The target is a DUF1064 domain-containing protein from metagenomes.

Target sequence: MRWTEEQYETFRKGREKRRPAPVKKRDGMNKTEAAYGEHLEMLKKAGEIVDYRFEPLKLRLADKTYYNPDYLVIYPGHFEIHEVKGFWRDDARLKIKVAAEMFPWFLFRAIQRDGKGWRYEEF

Starting nanobody sequence: QVQLQESGGGLVQAGGSLRLSCAASRSLSNVLVANWYRQPPGMQRELVATIRFLGSTKYADSVKGRFTISRDRARNTVYLQMNSLKPEDTGVYYCNALAQEPGSTMLDIYWGQGTQVTVSS

Computed backbone of the complex, before any changes:
């Protein structure tokens, strides 16, 4: 379902805080995460996705156990969490699997660089 | 600090209907998704229904055709209409929403406290 202009403007106005500073690389953003952010920006400008956000929320999985997603990617009809991986740690994959069961209204994907493009794994 | 509040739970005979409501204690901006979960006695919480900001919905197989999630944007309220209730629908029903508070730059997940639904034979 395509957004109506009114629905998009309501969403857009709620997102446009006077504080969204120009995107600057943050401490802890590696080259692969930054490159993927540029890819998402291109998809947004092309209209393929509605929006995206880097590190937009913290998902509590259990007492003192959190998963901090790399990207939220907003599609017209659903939401995806994209986790950019240069290399896998055992606890990272486990956290994503748990999050996918706890928050099934997100689609969770791991993203790895694959030559000039990207490889996706769904959870 | 925003809290969600459920209402409309109670005791009902099998075959009956209930309508649950979920309202925010203050205005939320950018409500991207709202969900209803339930926790049956002695079991884990499970997702029942989802409504996204463009109106698309998704349901657990166990409730398809009997439950309807809907949204009143003017009242900032999400509803769960539950028809043809069965004893296995008994549990605590929770709503949550992915949203922003006015003035915040962050999305957050807000949870309600839950409302009891009991379906008797």
């Amino acid at each position: 379902m395509r957004w109506t202009e009114e629905q998009y403007e309501t969403f857009r106005k709620g997102r446009e805080k006077r504080r969204p500073a120009p995107v600057k690389k943050r401490d802890g953003m590696n080259k692969t995460e930054a490159a993927y952010g540029e890819h998402l920006e291109m998809l947004k400008k092309a209209g393929e996705i509605v929006d995206y956000r880097f590190e937009p929320l913290k998902l509590r999985l259990a007492d003192k156990t959190y998963y901090n997603p790399d990207y939220l990617v907003i599609y017209p009809g659903h939401f995806e969490i994209h986790e950019v991986k240069g290399f896998w740690r055992d606890d990272a994959r486990l956290k994503i699997k748990v999050a996918a069961e706890m928050f099934p209204w997100f689609l969770f994907r791991a993203i790895q660089r694959d030559g000039k493009g990207w490889r996706y794994e769904e959870f | 600090q925003v809290q969600l509040q459920e209402s409309g739970g109670g005791l009902v005979q099998a075959g009956g209907s209930l309508r649950l409501s979920c309202a925010a204690s203050r205005s939320l901006s950018n409500v991207l998704v709202a969900n209803w979960y339930r926790q049956p006695p002695g079991m884990q919480r499970e997702l029942v229904a989802t409504i996204r900001f463009l109106g698309s919905t998704k349901y657990a197989d166990s409730v398809k055709g009997r439950f309807t999630i809907s949204r009143d944007r003017a009242r900032n309220t999400v509803y769960l209409q539950m028809n043809s209730l069965k004893p296995e629908d008994t549990g605590v029903y929770y709503c949550n929403a992915l949203a922003q508070e006015p003035g915040s730059t962050m999305l957050d997940i807000y949870w309600g406290q839950g409302t009891q639904v009991t379906v008797s034979s």

The structures and outcomes described here are a model's predictions, plausible but not verified by measurement.

What does V33I/R52E/L98E do to the starting design, the first parent? The binder's Val33 in CDR1 rests on target Phe79 and Trp105, and its Leu98 in CDR3 on target Trp105 and Phe106. Its Arg52 in CDR2 lies along target Gly77, His78 and Phe79, hydrogen-bonding to the Gly77 backbone.

The variant comes out behind in the prediction and cannot be placed reliably on the target. Negative charges probably suit this largely aromatic surface poorly, though no single swap can be blamed.

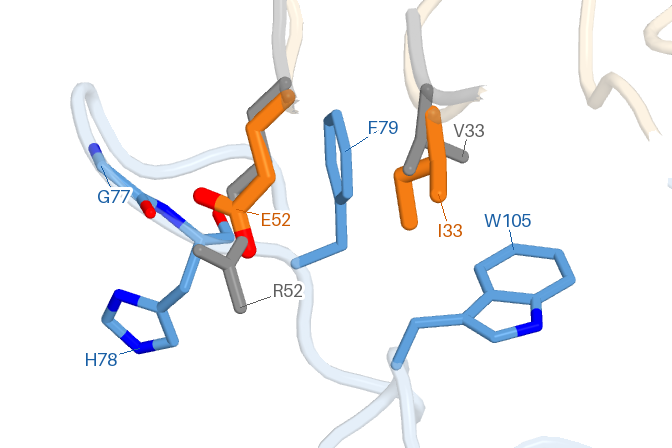
R52E and V33I are laid onto the parent's pose by target Gly77, His78, Phe79 and Trp105, with old side chains gray, new ones orange and target residues blue. Each close-up shows one of several predicted models, with close polar atoms joined by dashes; some don't hold up in repeat predictions, and the text doesn't count them.

How does L107R fare, given that the binder's Leu107 in CDR3 only grazes target Pro56, Leu57 and Leu72?

It falls behind the parent, and the model finds no dependable pose. Even a light contact may be a poor place for a charge when the neighbors are nonpolar.

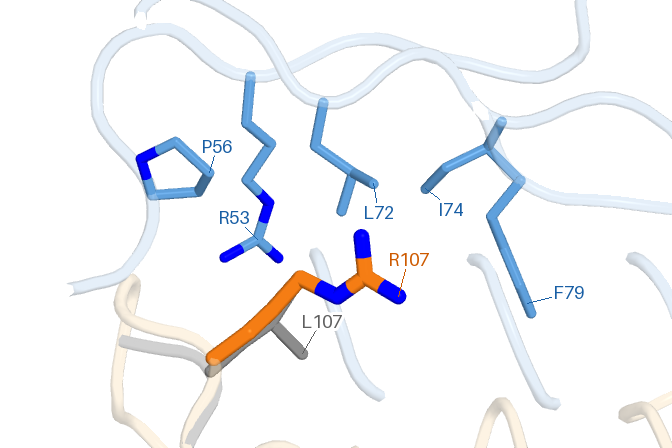
L107R is overlaid on the parent's pose near target Arg53, Pro56 and Leu72.

What follows from L32R/N35Q/P102A? In the binder's CDR1, Leu32 touches target Phe11 and Phe79, and Asn35 meets target Trp105. Pro102 in CDR3 has no lasting contact.

The prediction puts this round behind, with its placement uncertain. Arginine among aromatic rings or a longer side chain against Trp105 could be responsible, as could a loop loosened by losing proline.

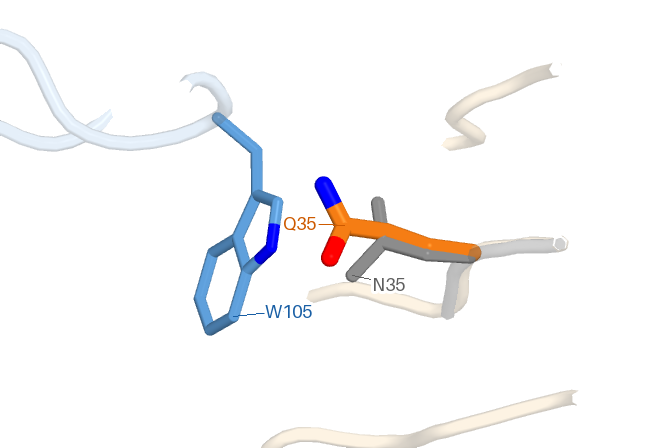
N35Q is laid onto the parent's pose beside target Trp105.

What happens with F53W, which enlarges a CDR2 ring lying against target Trp3, Ile74 and Phe79?

This swap comes out ahead and becomes the parent. Trp53 keeps target Ile74 and otherwise meets Met1, Tyr8 and Val50, while binder Leu107 settles against target Arg53. The broader ring plausibly covers more nonpolar surface.

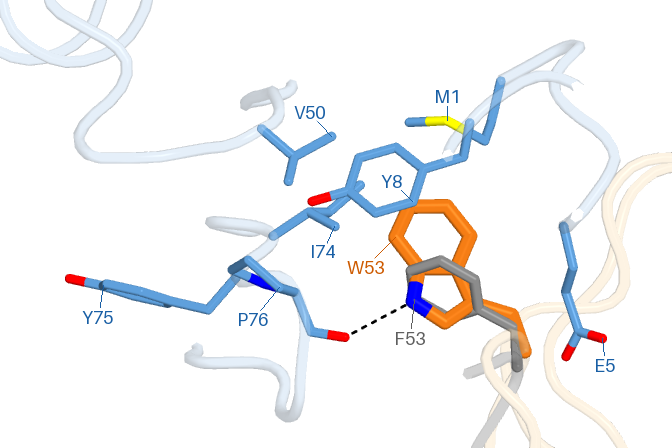
F53W is shown with target Met1, Tyr8, Val50 and Ile74.

Does L54T matter, where the binder's Leu54 in CDR2 leans on target Tyr8 and Pro76?

The two designs come out about level, so the parent stays. Thr54 only brushes target Trp3 and Pro76, which suggests that leucine's contacts add little in this parent.

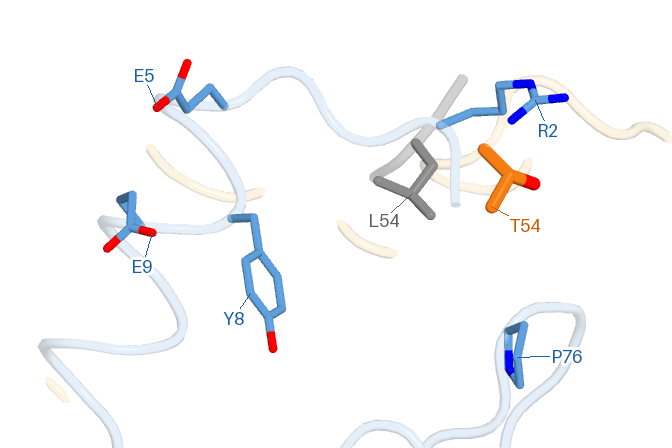
L54T appears near target Tyr8 and Pro76.

Where does S56N/Q100R/L107I land? The binder's Ser56 in CDR2 skims target Gly77, and in CDR3 Gln100 lightly touches target Arg53, against which binder Leu107 rests.

It lands far behind in the prediction, without a trustworthy pose. The new arginine may be repelled by target Arg53, but the other swaps could contribute too.

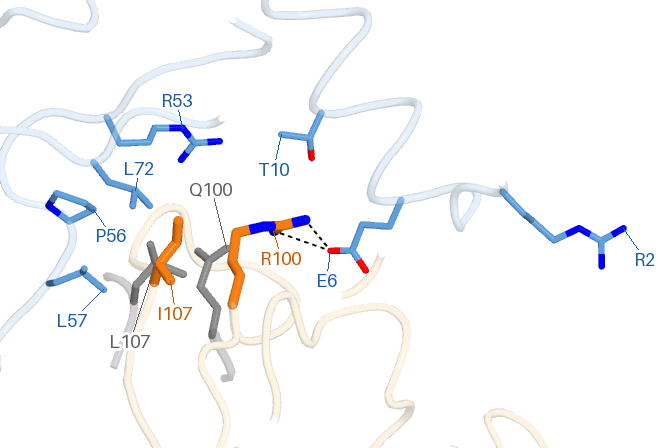
L107I and Q100R are shown with target Arg53, Pro56, Leu57 and Leu72.

What comes of L98Y, which puts a ring where the binder's Leu98 meets target Trp105 and Phe106?

The swap comes out far behind, and the model cannot settle on a placement. Tyrosine is probably too bulky for the space that leucine fills, despite the aromatic neighbors.

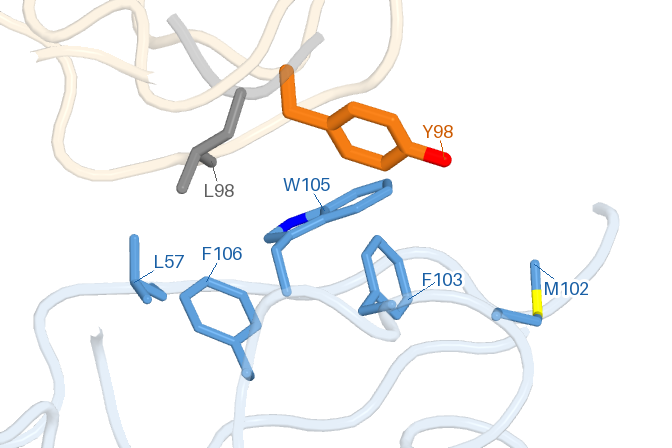
L98Y is drawn among target Phe103, Trp105 and Phe106.

How does R52Y compare with the parent, whose Arg52 touches target Gly77 and Phe79 and hydrogen-bonds to the Gly77 backbone?

Tyrosine comes out ahead and is carried forward. It lies against target Gly77 and His78 and hydrogen-bonds to the backbone of target Trp105. Binder Ser56 takes over the bond to Gly77, binder Thr50 and Leu98 reach target Trp105 and Phe79 respectively, and binder Leu107 leaves target Arg53. The rigid ring and its hydroxyl seem to bridge neighboring stretches of the target.

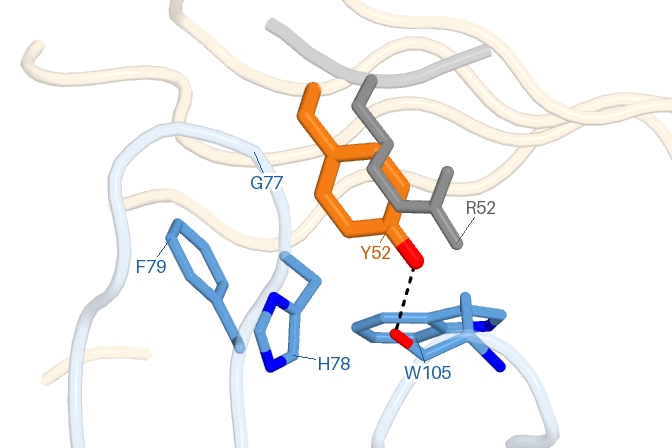
R52Y is shown with target Gly77, His78, Phe79 and Trp105.

What is the effect of N35V, a nonpolar replacement for the CDR1 asparagine beside target Trp105?

The prediction leaves it far behind. Val35 still touches Trp105, but binder Leu47 and Thr50 lose their hold on that ring. The branched side chain may disturb how the tryptophan seats against the binder.

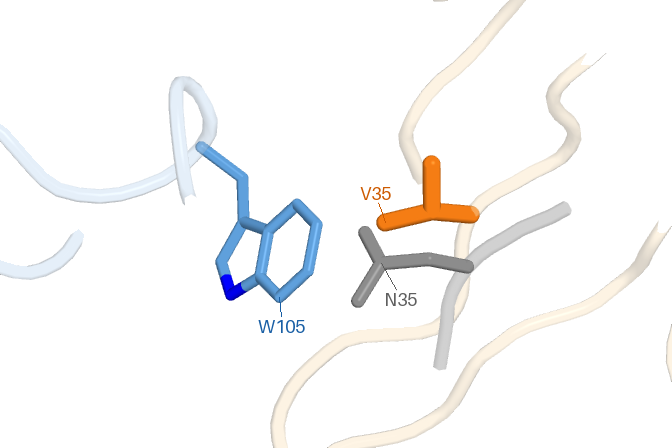
N35V appears next to target Trp105.

What about L54V? The binder's Leu54 now contacts target Trp3 and Pro76, and its backbone hydrogen-bonds to target Gln7.

This round comes out far behind. Val54 keeps only Trp3, and binder Trp53 loses target Val50, Ile74 and Phe79. Since the similarly sized threonine is tolerated in an earlier parent, leucine's reach may matter more as the loop now sits.

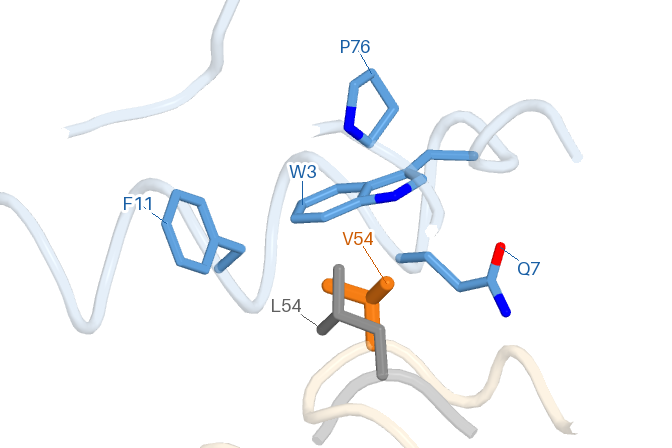
L54V is shown with target Trp3, Gln7, Phe11 and Pro76.

How does CDR3 respond to L98I/L107Y/I109F? Binder Leu98 touches target Phe79, Trp105 and Phe106, binder Leu107 shares a backbone hydrogen bond with target Pro56, and binder Ile109 meets target Leu57, Phe103 and Trp105.

The variant trails far behind the parent. Tyr107 keeps the backbone bond and rests on Pro56 and Leu57, but Ile98 loses Phe79, and Phe109 touches only target Leu59 and Phe103. Framework Tyr37 now leans on target Trp105, giving up its hydrogen bonds to that residue and the target's Met102 backbone. Together the swaps probably upset the fit around Trp105.

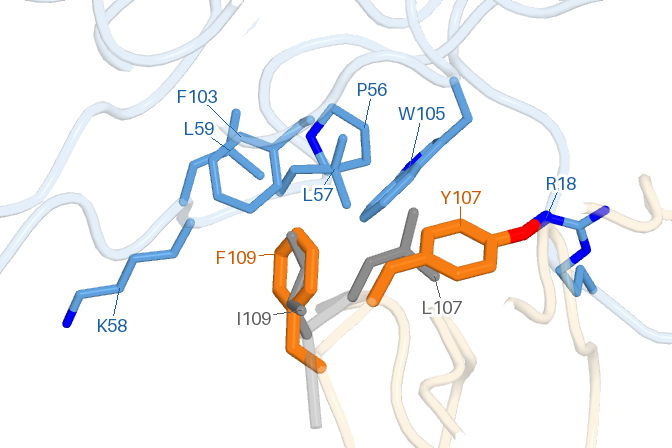
I109F and L107Y are drawn with target Pro56, Leu57, Leu59, Phe103 and Trp105.

What does V33L/N96D bring? Binder Val33 sits against target Phe79 and Trp105, while Asn96 in CDR3 just reaches Trp105.

The pair comes out far behind in the prediction. Both positions keep their contacts, yet the pose shifts. Binder Tyr37 loses its bond to target Met102, and binder Thr50 and Trp53 part from target Trp105 and Phe79 respectively. Either leucine's shape or a charge near the tryptophan could be the cause.

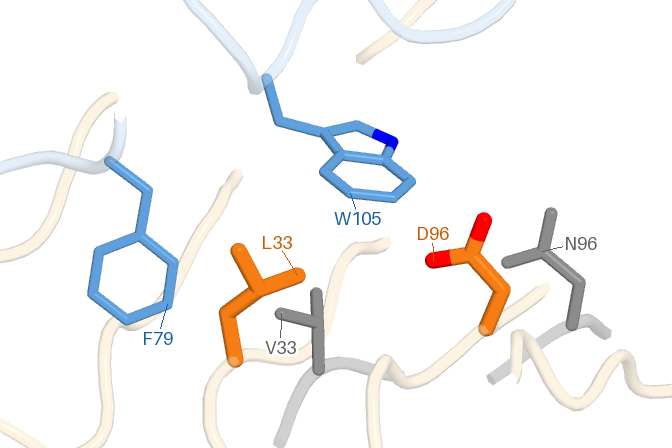
V33L and N96D appear with target Phe79 and Trp105.

How does L32F/L107P turn out, when binder Leu32 touches target Phe79 and binder Leu107 bonds backbone to backbone with target Pro56?

It ends up far behind. Phe32 keeps Phe79, but Pro107 loses the bond and only skims target Arg53, Pro56 and Leu57. Target Trp105 gains contact with binder Tyr37 and loses binder Thr50. Proline has no backbone NH to donate, making it the likelier cause, though it is not tested alone.

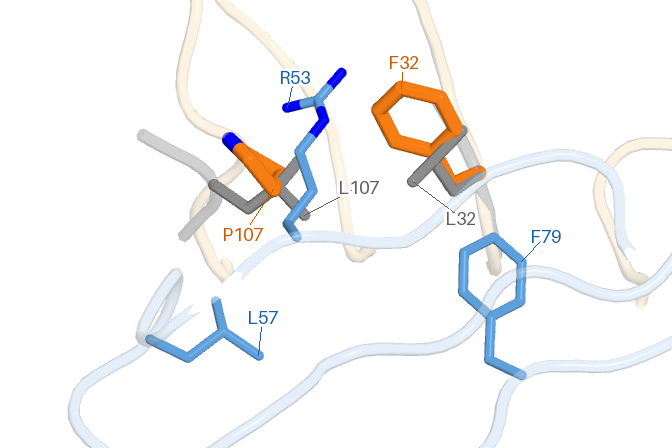
L107P and L32F are shown near target Arg53, Leu57 and Phe79, with the parent laid onto the new pose.

What results from V33I/W53L? Binder Val33 contacts target Phe79 and Trp105, and binder Trp53 now spans target Trp3, Phe11, Val50, Ile74 and Phe79.

The prediction puts this pair ahead, making it the parent. Ile33 adds target Phe106, Leu53 meets target Trp3, Tyr8 and Phe79, and binder Ser56 closes on target Gly77. Binder Tyr37 loses its bond to target Met102, and binder Thr50 and Leu98 lose target Trp105 and Phe79 respectively. Isoleucine may fill the aromatic patch more fully, but the credit cannot be divided.

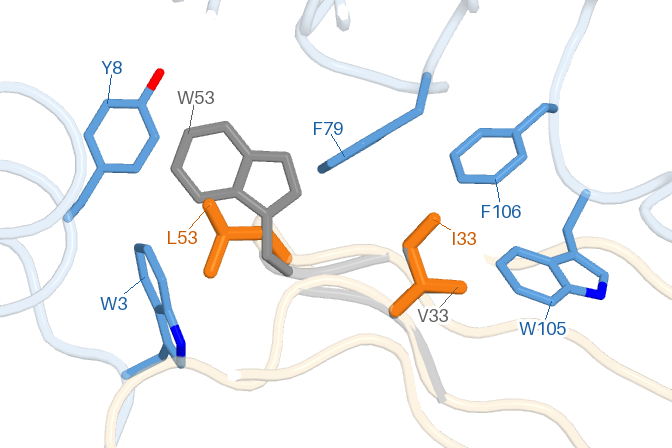
W53L and V33I are shown by target Trp3, Tyr8, Phe79, Trp105 and Phe106, with the parent laid onto the new pose.

Where does L54A stand, with the binder's Leu54 now resting on target Pro76 alone?

Alanine comes out behind, so leucine stays. Ala54 makes only glancing contact with target Trp3 and Pro76, presumably because a methyl group is too short.

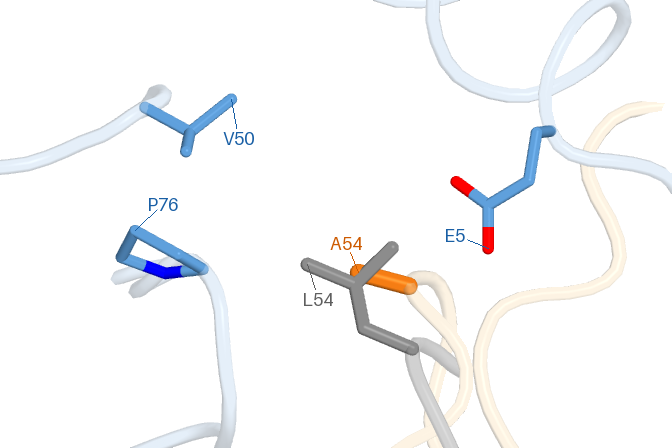
L54A is drawn with target Glu5, Val50 and Pro76.

What does N30I/V31I/L32F do in CDR1? Binder Asn30 grazes target Gln7 and Phe11, binder Val31 touches target Met1, and binder Leu32 lies on target Phe11 and Phe79.

This round comes out ahead in the prediction, and its swaps are kept. Neither isoleucine holds a steady contact, while Phe32 lies against target Ile74 and Phe79. The ring may suit that nonpolar strand surface, but it is never tested alone and also appears in a losing pair. The contacts do not explain any contribution from the isoleucines.

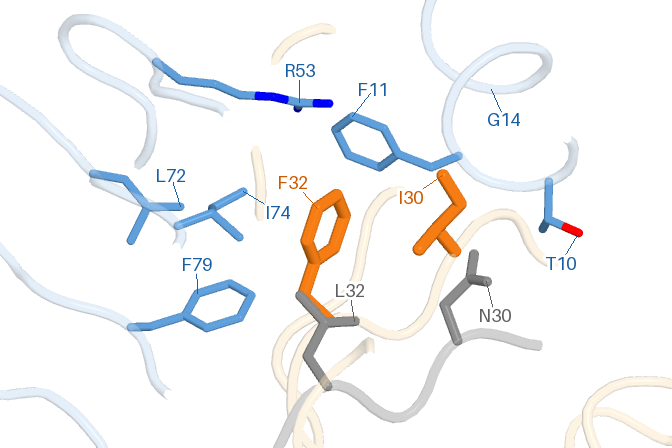
L32F and N30I appear with target Phe11, Gly14, Ile74 and Phe79.

That variant is the best design overall. It carries N30I/V31I/L32F/V33I/R52Y/F53L and comes out far ahead of the start in the prediction, with a confidently modelled interface.

Final sequence: QVQLQESGGGLVQAGGSLRLSCAASRSLSIIFIANWYRQPPGMQRELVATIYLLGSTKYADSVKGRFTISRDRARNTVYLQMNSLKPEDTGVYYCNALAQEPGSTMLDIYWGQGTQVTVSS

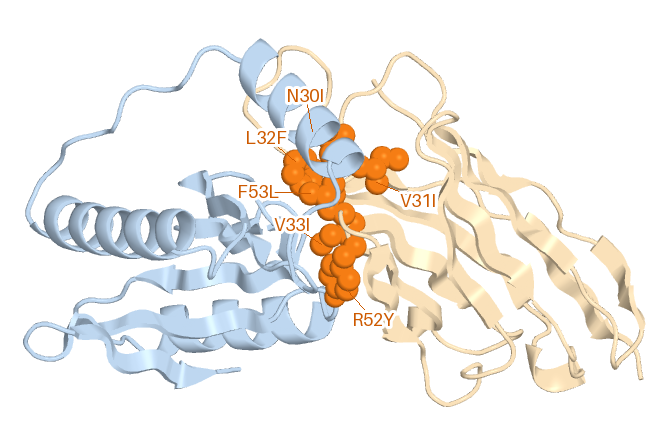
The whole final complex shows the target in pale blue and the binder in pale orange, with side chains that differ from the start as orange spheres.

The predictions favor a binder that fits closely around target Phe79 and Trp105. Nonpolar side chains do much of the work: binder Phe32 and Leu53 at Phe79, Leu47 and Ile109 at Trp105, Ile33 touching both, and Leu98 at neighboring target Phe106. Trp105 also favors some polar partners, namely binder Asn35 beside it and the hydrogen-bonding Tyr37 and Tyr52.

Around this core, the favored design rests binder Leu54 on target Pro76 and binder Met106 on target Pro56 and Leu57. Hydrogen bonds join binder Ser56 to the target's Gly77 backbone, binder Gln100 to target Arg53, and the binder's Leu107 backbone to that of target Pro56.

Single swaps argue against valine at binder position 35, tyrosine at 98, arginine at 107 and, in the later parents, a shorter side chain at 54. Combined swaps suggest, less firmly, avoiding proline at 107 and new charges facing the aromatic patch.